# Designing a minibinder for an Actinomycetes carrier domain

How can a small protein grip a surface where nonpolar side chains lie among carboxylates? The nonpolar groups gain from being covered, while the acids need water or a polar partner. This is the problem posed by a largely helical site on our target, a carrier domain-containing protein from Actinomycetes.

Target sequence: MTEIDQGGLSRAEVEKRVAAIWSDVLHMPQDRPDATFFELQGQSISAVRIITRIEDELGVVVDVGLIFEDPDLATFTAAVVAAAGQDAQAAKPA

Starting minibinder, 92 residues: SLPPAERQRERERRRLIRIIKRAGNLILPSIARLQRENPNNPEIQAILREGAAITREVLRIVDGVDDLDDLERLLEALAAVHKAAREIRDAQ

This is the structural model for those sequences.
Amino acid sequence: MTEIDQGGLSRAEVEKRVAAIWSDVLHMPQDRPDATFFELQGQSISAVRIITRIEDELGVVVDVGLIFEDPDLATFTAAVVAAAGQDAQAAKPA
Amino acid sequence: SLPPAERQRERERRRLIRIIKRAGNLILPSIARLQRENPNNPEIQAILREGAAITREVLRIVDGVDDLDDLERLLEALAAVHKAAREIRDAQ
């Protein structure tokens, strides 16, 4: 069992939480895991809701521009994981 | 001090402004790159010039917008500009 020292969540838990948030906000059908943000009828308010929940629940700051690139869930999840690593480095002085 | 509900609304406002500013500051360089890549297409130049103008205007006024619904409309405008730029990029 591996745990990331950023709020006590493992990488696998981050990925599960991101998928849950994305699926909940966008009403993603389970038979379309490759549907993109705009294919799921995402709008600016949807993007804000996703970003806000990720910040509040996971402590990760995600640029909304990543969503406006029209990612699918897998692409967005990878970007959040990458941002989580960057937040850890940005939180450290120098 | 502000009541708890007003403190939460002000936090939401500041967060939305931050989100809008980051989006606008990413959109402008993307538009500039696409303009350089499409120097001989006046229809594309007009679309990109209008998108840049919208984005700069949003960035100019966003700090003064108090209404959360108006801020959401500004973000929607940036999303539309980004979509237009992305469609140009993807078509080349």

All structures and binding effects here are computed predictions, not measurements.

The binder meets the target with its helices 1 and 3. Mutations are always in the binder, and each variant is built on and compared with the current lead, the best design so far.

## Helix 3 and the surface around target F68

What does L75Y/R89K, in helix 3, do to the starting design? The variant is predicted to bind worse. In the current lead, binder L75 rests against target S44 and F68, and binder R89 forms a salt bridge with target E69. The variant cannot be placed reliably, so its contacts are unknown and neither mutation can be singled out.

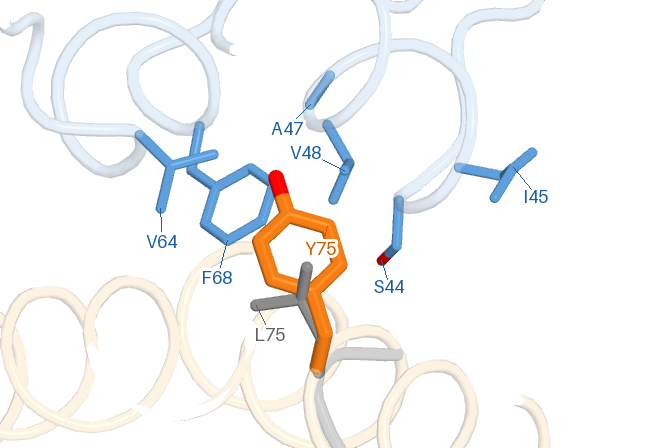
L75Y is overlaid on the earlier pose near target S44, V48 and F68, with the old side chain gray, the new one orange and target residues blue. Only one of the repeated predictions is pictured each time, with dashes for its possible hydrogen bonds; some don't hold up in repeat predictions, and the text doesn't count them.

How does L16E/L75F compare? Predicted binding is weaker, with no dependable arrangement of the complex. Binder L16, on helix 1, only grazes target V48. A charge beside that valine or a rigid ring at position 75 could be responsible.

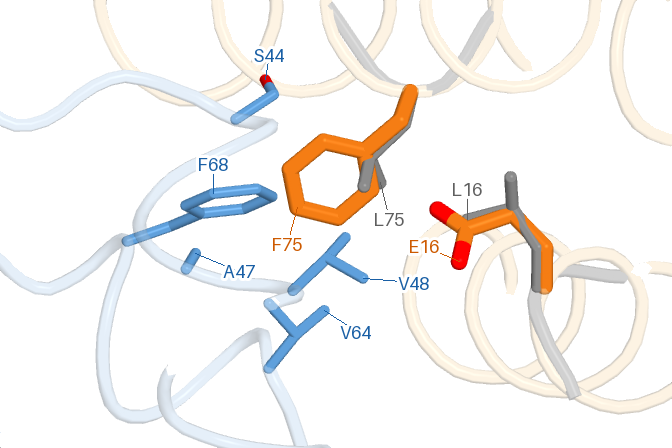
L16E and L75F are overlaid on the earlier pose near target S44, V48 and F68.

And L26R/L75W? This pair is predicted to be deleterious, and its placement is uncertain. Binder L26, on helix 1, lies against target D63, where arginine could in principle pair with the acid. Any such benefit cannot be separated from the effect of the bulky tryptophan.

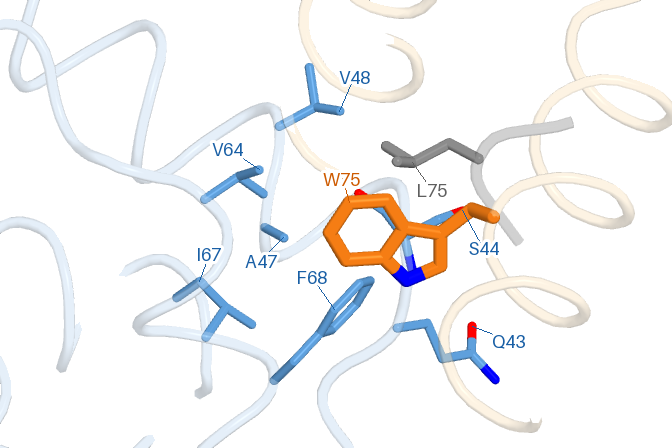
L75W is shown among target S44, V64, I67 and F68.

What happens with L75Y alone? It is less likely to bind, by the model, so tyrosine is enough to set this design back. No reliable pose shows why, though a flat ring may fit against target S44 and F68 less readily than branched leucine.

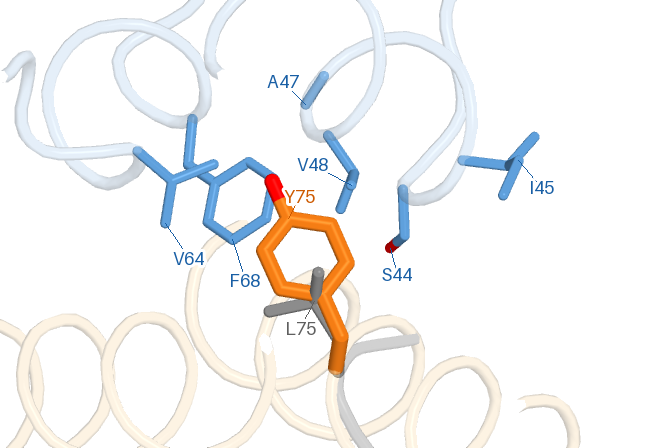
L75Y is superimposed on the earlier pose beside target S44, V64 and F68.

## The acidic rim

What should we expect of L26Y/R89H? Predicted binding is far weaker, and the complex is poorly defined. Histidine is shorter than arginine and mostly uncharged, so it probably cannot keep the salt bridge to target E69. Tyrosine may also crowd target D63.

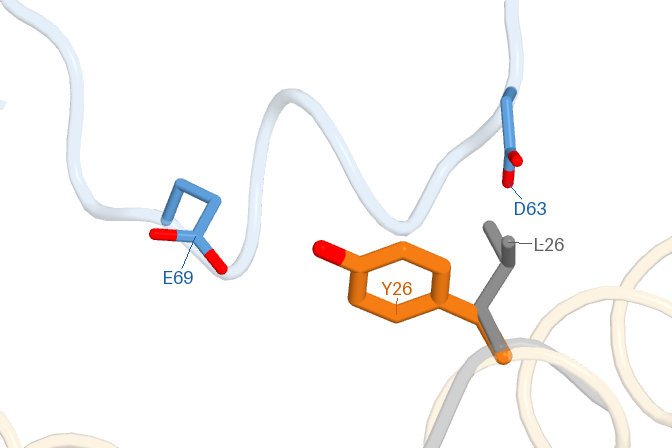
L26Y is overlaid on the earlier pose, with target D63 and E69.

What about L26N? It is predicted to bind far better and becomes the current lead. Where leucine merely lay against target D63, asparagine makes a hydrogen bond to it, plausibly repaying the carboxylate for displaced water. The gain comes even though binder R15 loses its salt bridge to target E55 and binder E76 loses packing and a hydrogen bond with target S44.

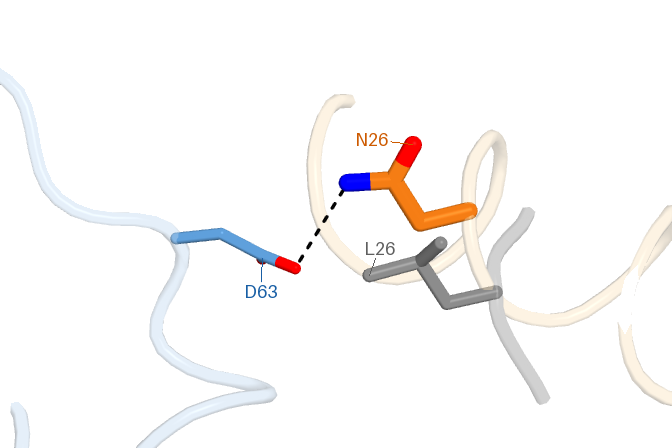
L26N is shown beside target D63.

With N26 in place, how does R89V fare? By the model, it is much less likely to bind. Arginine reaches target E69 with a positive charge, whereas short, neutral valine makes no lasting contact with the target. Binder R86 picks up a salt bridge to that glutamate, apparently without making up the loss.

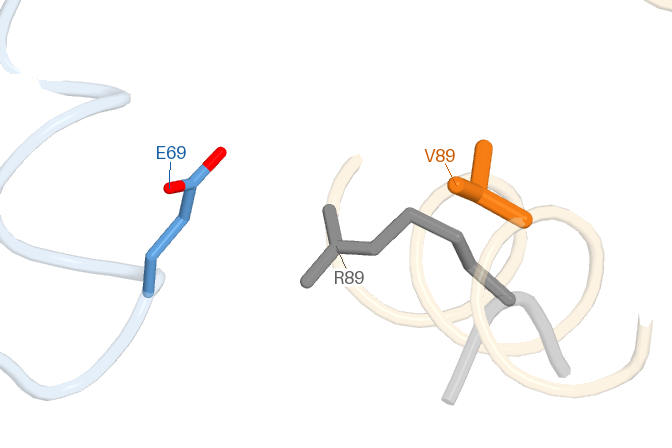
R89V is shown with target E69.

What follows from R22Y/E76D, one mutation on each contacting helix? Predicted binding is stronger, and both mutations join the current lead. Binder R22 lay against target V61 and D63, and tyrosine extends that coverage to V62. Binder E76 only brushed target S44, while the shorter aspartate hydrogen-bonds to it. Elsewhere, binder R15 regains its bridge to target E55, and binder H82 lets go of target E69. Either mutation, or both, could supply the benefit.

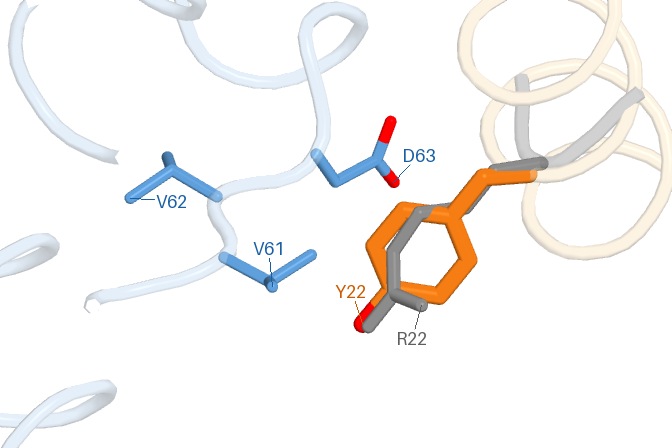
R22Y is shown against target V61, V62 and D63.

How does R18K/R86M turn out? It is predicted to bind far worse. Lysine keeps the salt bridge from helix 1 to target E55, and methionine still lies against target E69. Binder E72 and H82 even gain contacts, so the contacts do not explain this result.

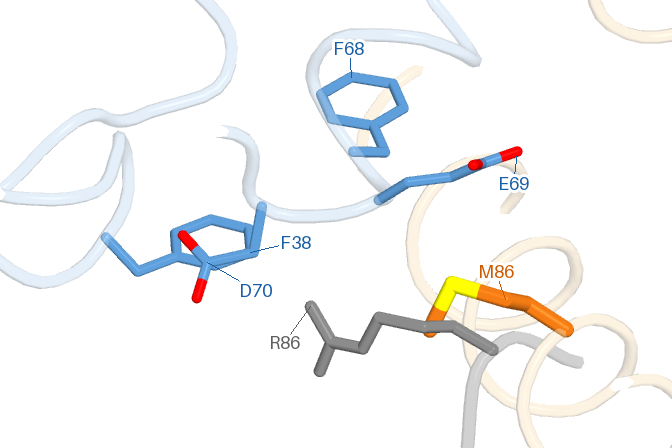
R86M is shown near target F68, E69 and D70.

What does R18M/N26D do? It is predicted to be strongly deleterious, with no trustworthy pose. Methionine cannot form the salt bridge to target E55, and aspartate replaces a hydrogen-bond donor with a negative charge facing target D63. Both look unfavorable on an acidic surface, but their shares are unknown.

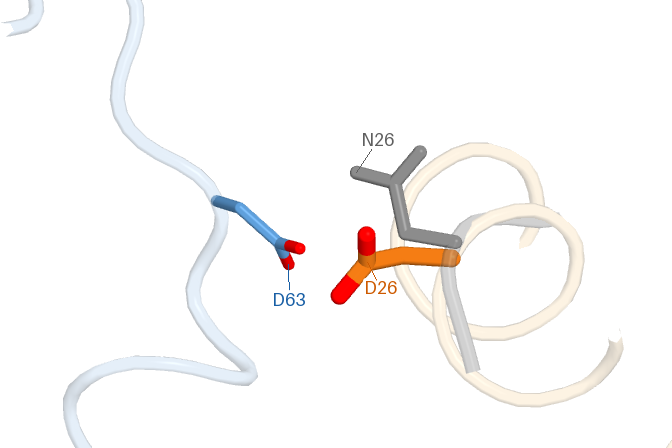
N26D is overlaid on the earlier pose next to target D63.

What if N26L restores the original leucine? Predicted binding is much weaker, and the binder can no longer be positioned with confidence. Leucine is close to asparagine in size but its side chain offers target D63 no hydrogen bond, which suggests that the amide is what matters.

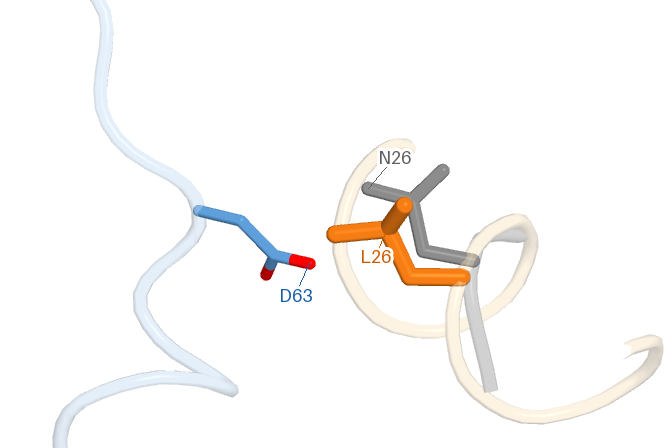
N26L is superimposed on the earlier pose beside target D63.

## The nonpolar patch and target S44

How does a smaller side chain fare, in L75T? The variant is far less likely to bind, by the model, and has no reliable placement. Threonine is shorter and more polar than leucine, so it may leave the space against target S44 and F68 poorly filled.

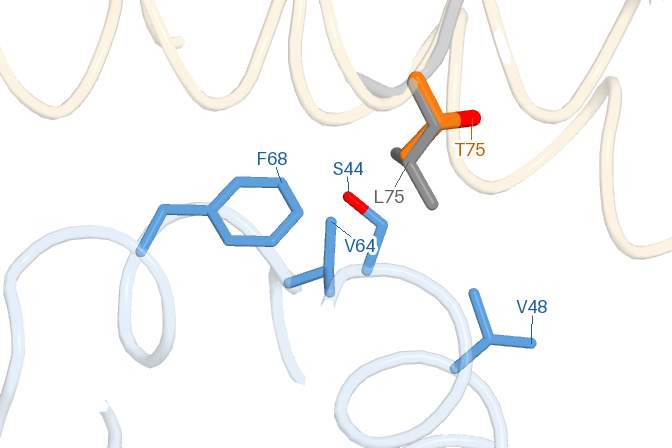
L75T is overlaid on the earlier pose among target S44, V48, V64 and F68.

One turn along helix 3, what does A79K do? It is predicted to bind much worse. Binder A79 sets its methyl group against target F68. The variant's pose is uncertain, but a long, charged lysine probably finds neither room nor water enough beside that ring.

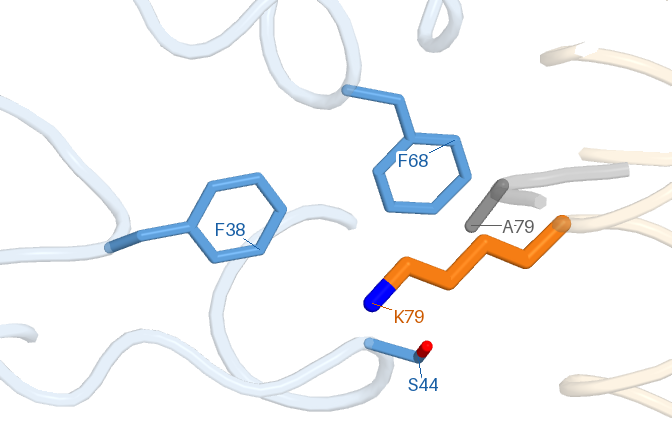
A79K is shown with target F38, S44 and F68.

Back on helix 1, what about L16Y? Predicted binding is weaker. Leucine now sits against target V48, as does the tyrosine that replaces it, and binder H82 recovers packing and a hydrogen bond with target E69. These contacts offer no clear reason for the decline.

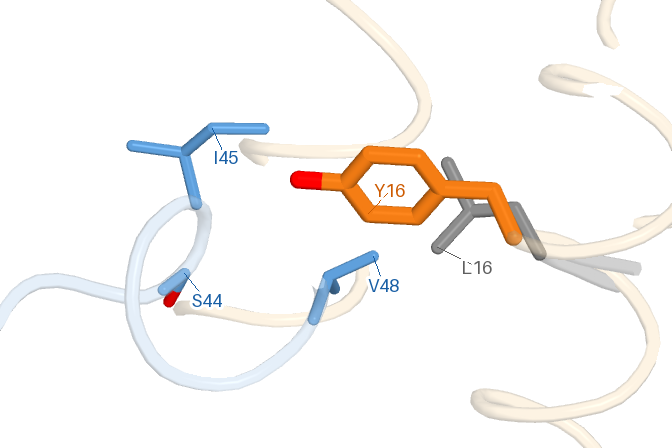
L16Y is shown near target S44, I45 and V48.

What comes of E72F, on helix 3? It is predicted to be beneficial and is carried into the current lead. Glutamate only skims target I45, whereas phenylalanine lies across target S44, I45 and V48. The likely gain is that a ring now covers nonpolar surface that a carboxylate suits poorly.

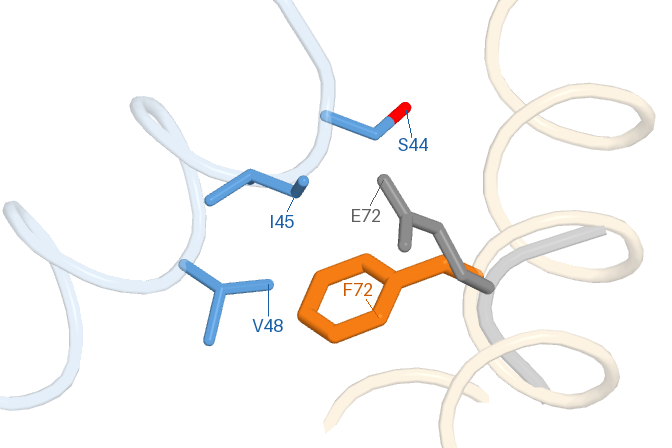
E72F is shown against target S44, I45 and V48.

And one turn away, D76Y? This variant is predicted to bind far worse. Aspartate hydrogen-bonds to target S44, but tyrosine hardly meets that serine. The ring seems to give up a well-placed polar contact without finding useful packing in return.

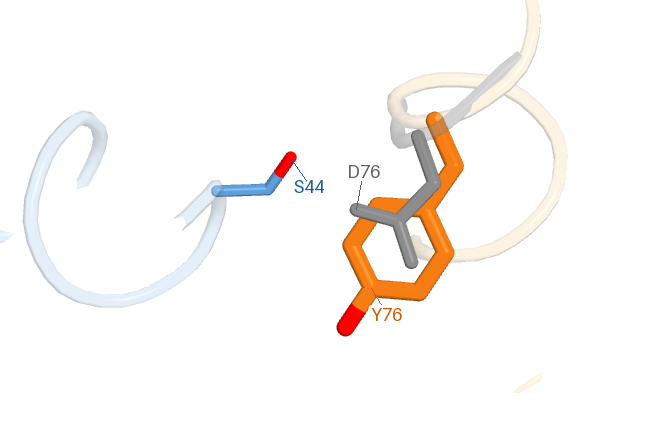
D76Y is shown beside target S44.

How does L75Y behave now that F72 and D76 are its neighbors on the binder? Predicted binding is again weaker. Tyrosine keeps leucine's contacts with target S44 and F68 and also reaches target V48 and V64. However, binder D76 loses its hydrogen bond to target S44, and binder H82 trades target G65 for E69. The larger ring may gain its contacts by disturbing the seating of helix 3.

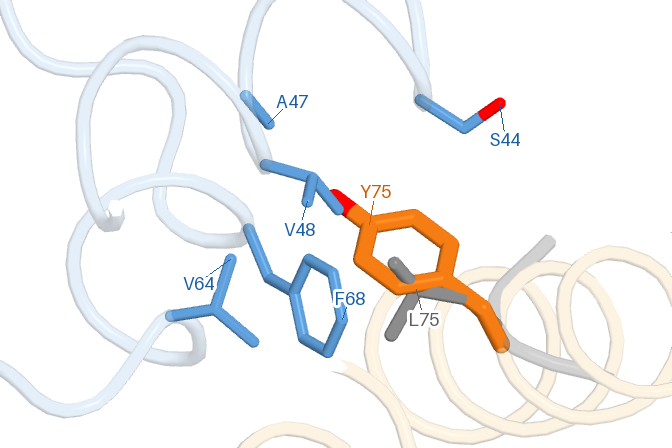
L75Y is shown among target S44, V48, V64 and F68.

## Along the face of helix 3

What is the effect of R86L/R89K? It is predicted to be about neutral, and the current lead stays. Leucine rests against target E69 as binder R86 did, while lysine preserves the salt bridge from position 89. That suggests a long, positive side chain matters there more than arginine specifically.

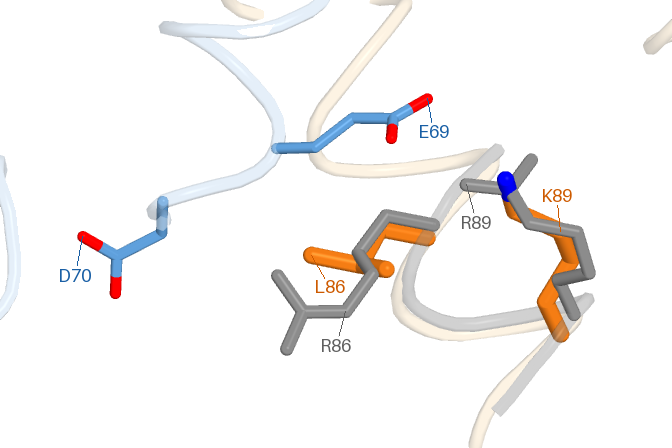
R86L and R89K are shown with target E69 and D70.

What does L75E do? It is predicted to be strongly deleterious, and no dependable pose emerges. Glutamate would put a charge where leucine meets target S44 and F68, probably shedding water with no positive partner to compensate.

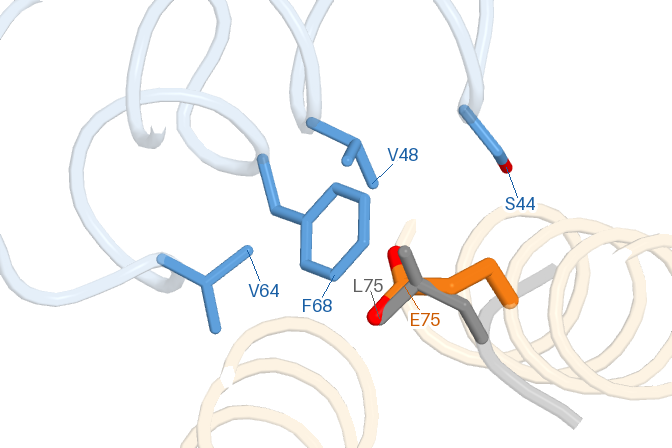
L75E is overlaid on the earlier pose near target S44, V48, V64 and F68.

## The whole interface

The best design carries R22Y/L26N/E72F/E76D. It has a confidently modelled interface and is predicted to bind far better than the start.

Final sequence: SLPPAERQRERERRRLIRIIKYAGNNILPSIARLQRENPNNPEIQAILREGAAITREVLRIVDGVDDLDDLFRLLDALAAVHKAAREIRDAQ

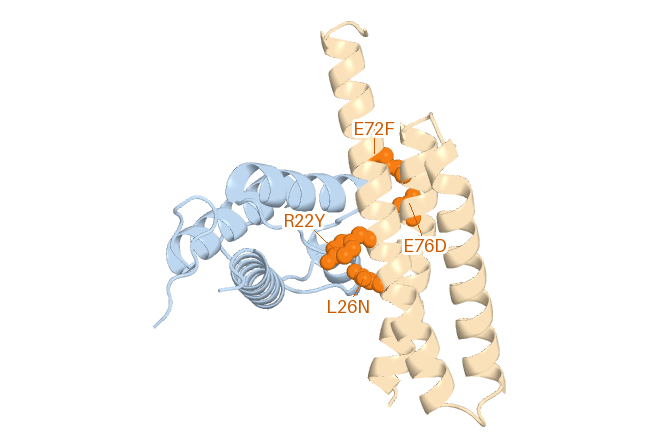
The final complex is shown with the target pale blue, the binder pale orange and side chains that differ from the start as orange spheres.

What, then, does this target want? Over its nonpolar patch, the predictions favor side chains matched to the space: phenylalanine at binder position 72 across target I45 and V48, with L75 and a small A79 against target F68. Every variant that replaces L75 fares worse, whether the newcomer is aromatic, smaller or charged. Leucine is also preferred to tyrosine at position 16. Binder I19 covers target I51 and V64, and binder H82 meets target G65 and F68, though neither is varied.

Around that patch, the predictions favor specific polar partners: a neutral amide at binder position 26 for target D63, and a long positive side chain at 89 for target E69. Binder D76, hydrogen-bonded to target S44, and binder Y22, lying along target V61 to D63, are favored as a pair. Binder R15 and R18 bridge to target D56 and E55 respectively, although neither is tested alone.

The predictions argue against charge at binder positions 75 and 79, leucine at 26, a short neutral residue at 89 and tyrosine at 76. Added contacts alone are a poor guide: they appear most useful when the chemistry matches and the neighboring hydrogen bonds survive.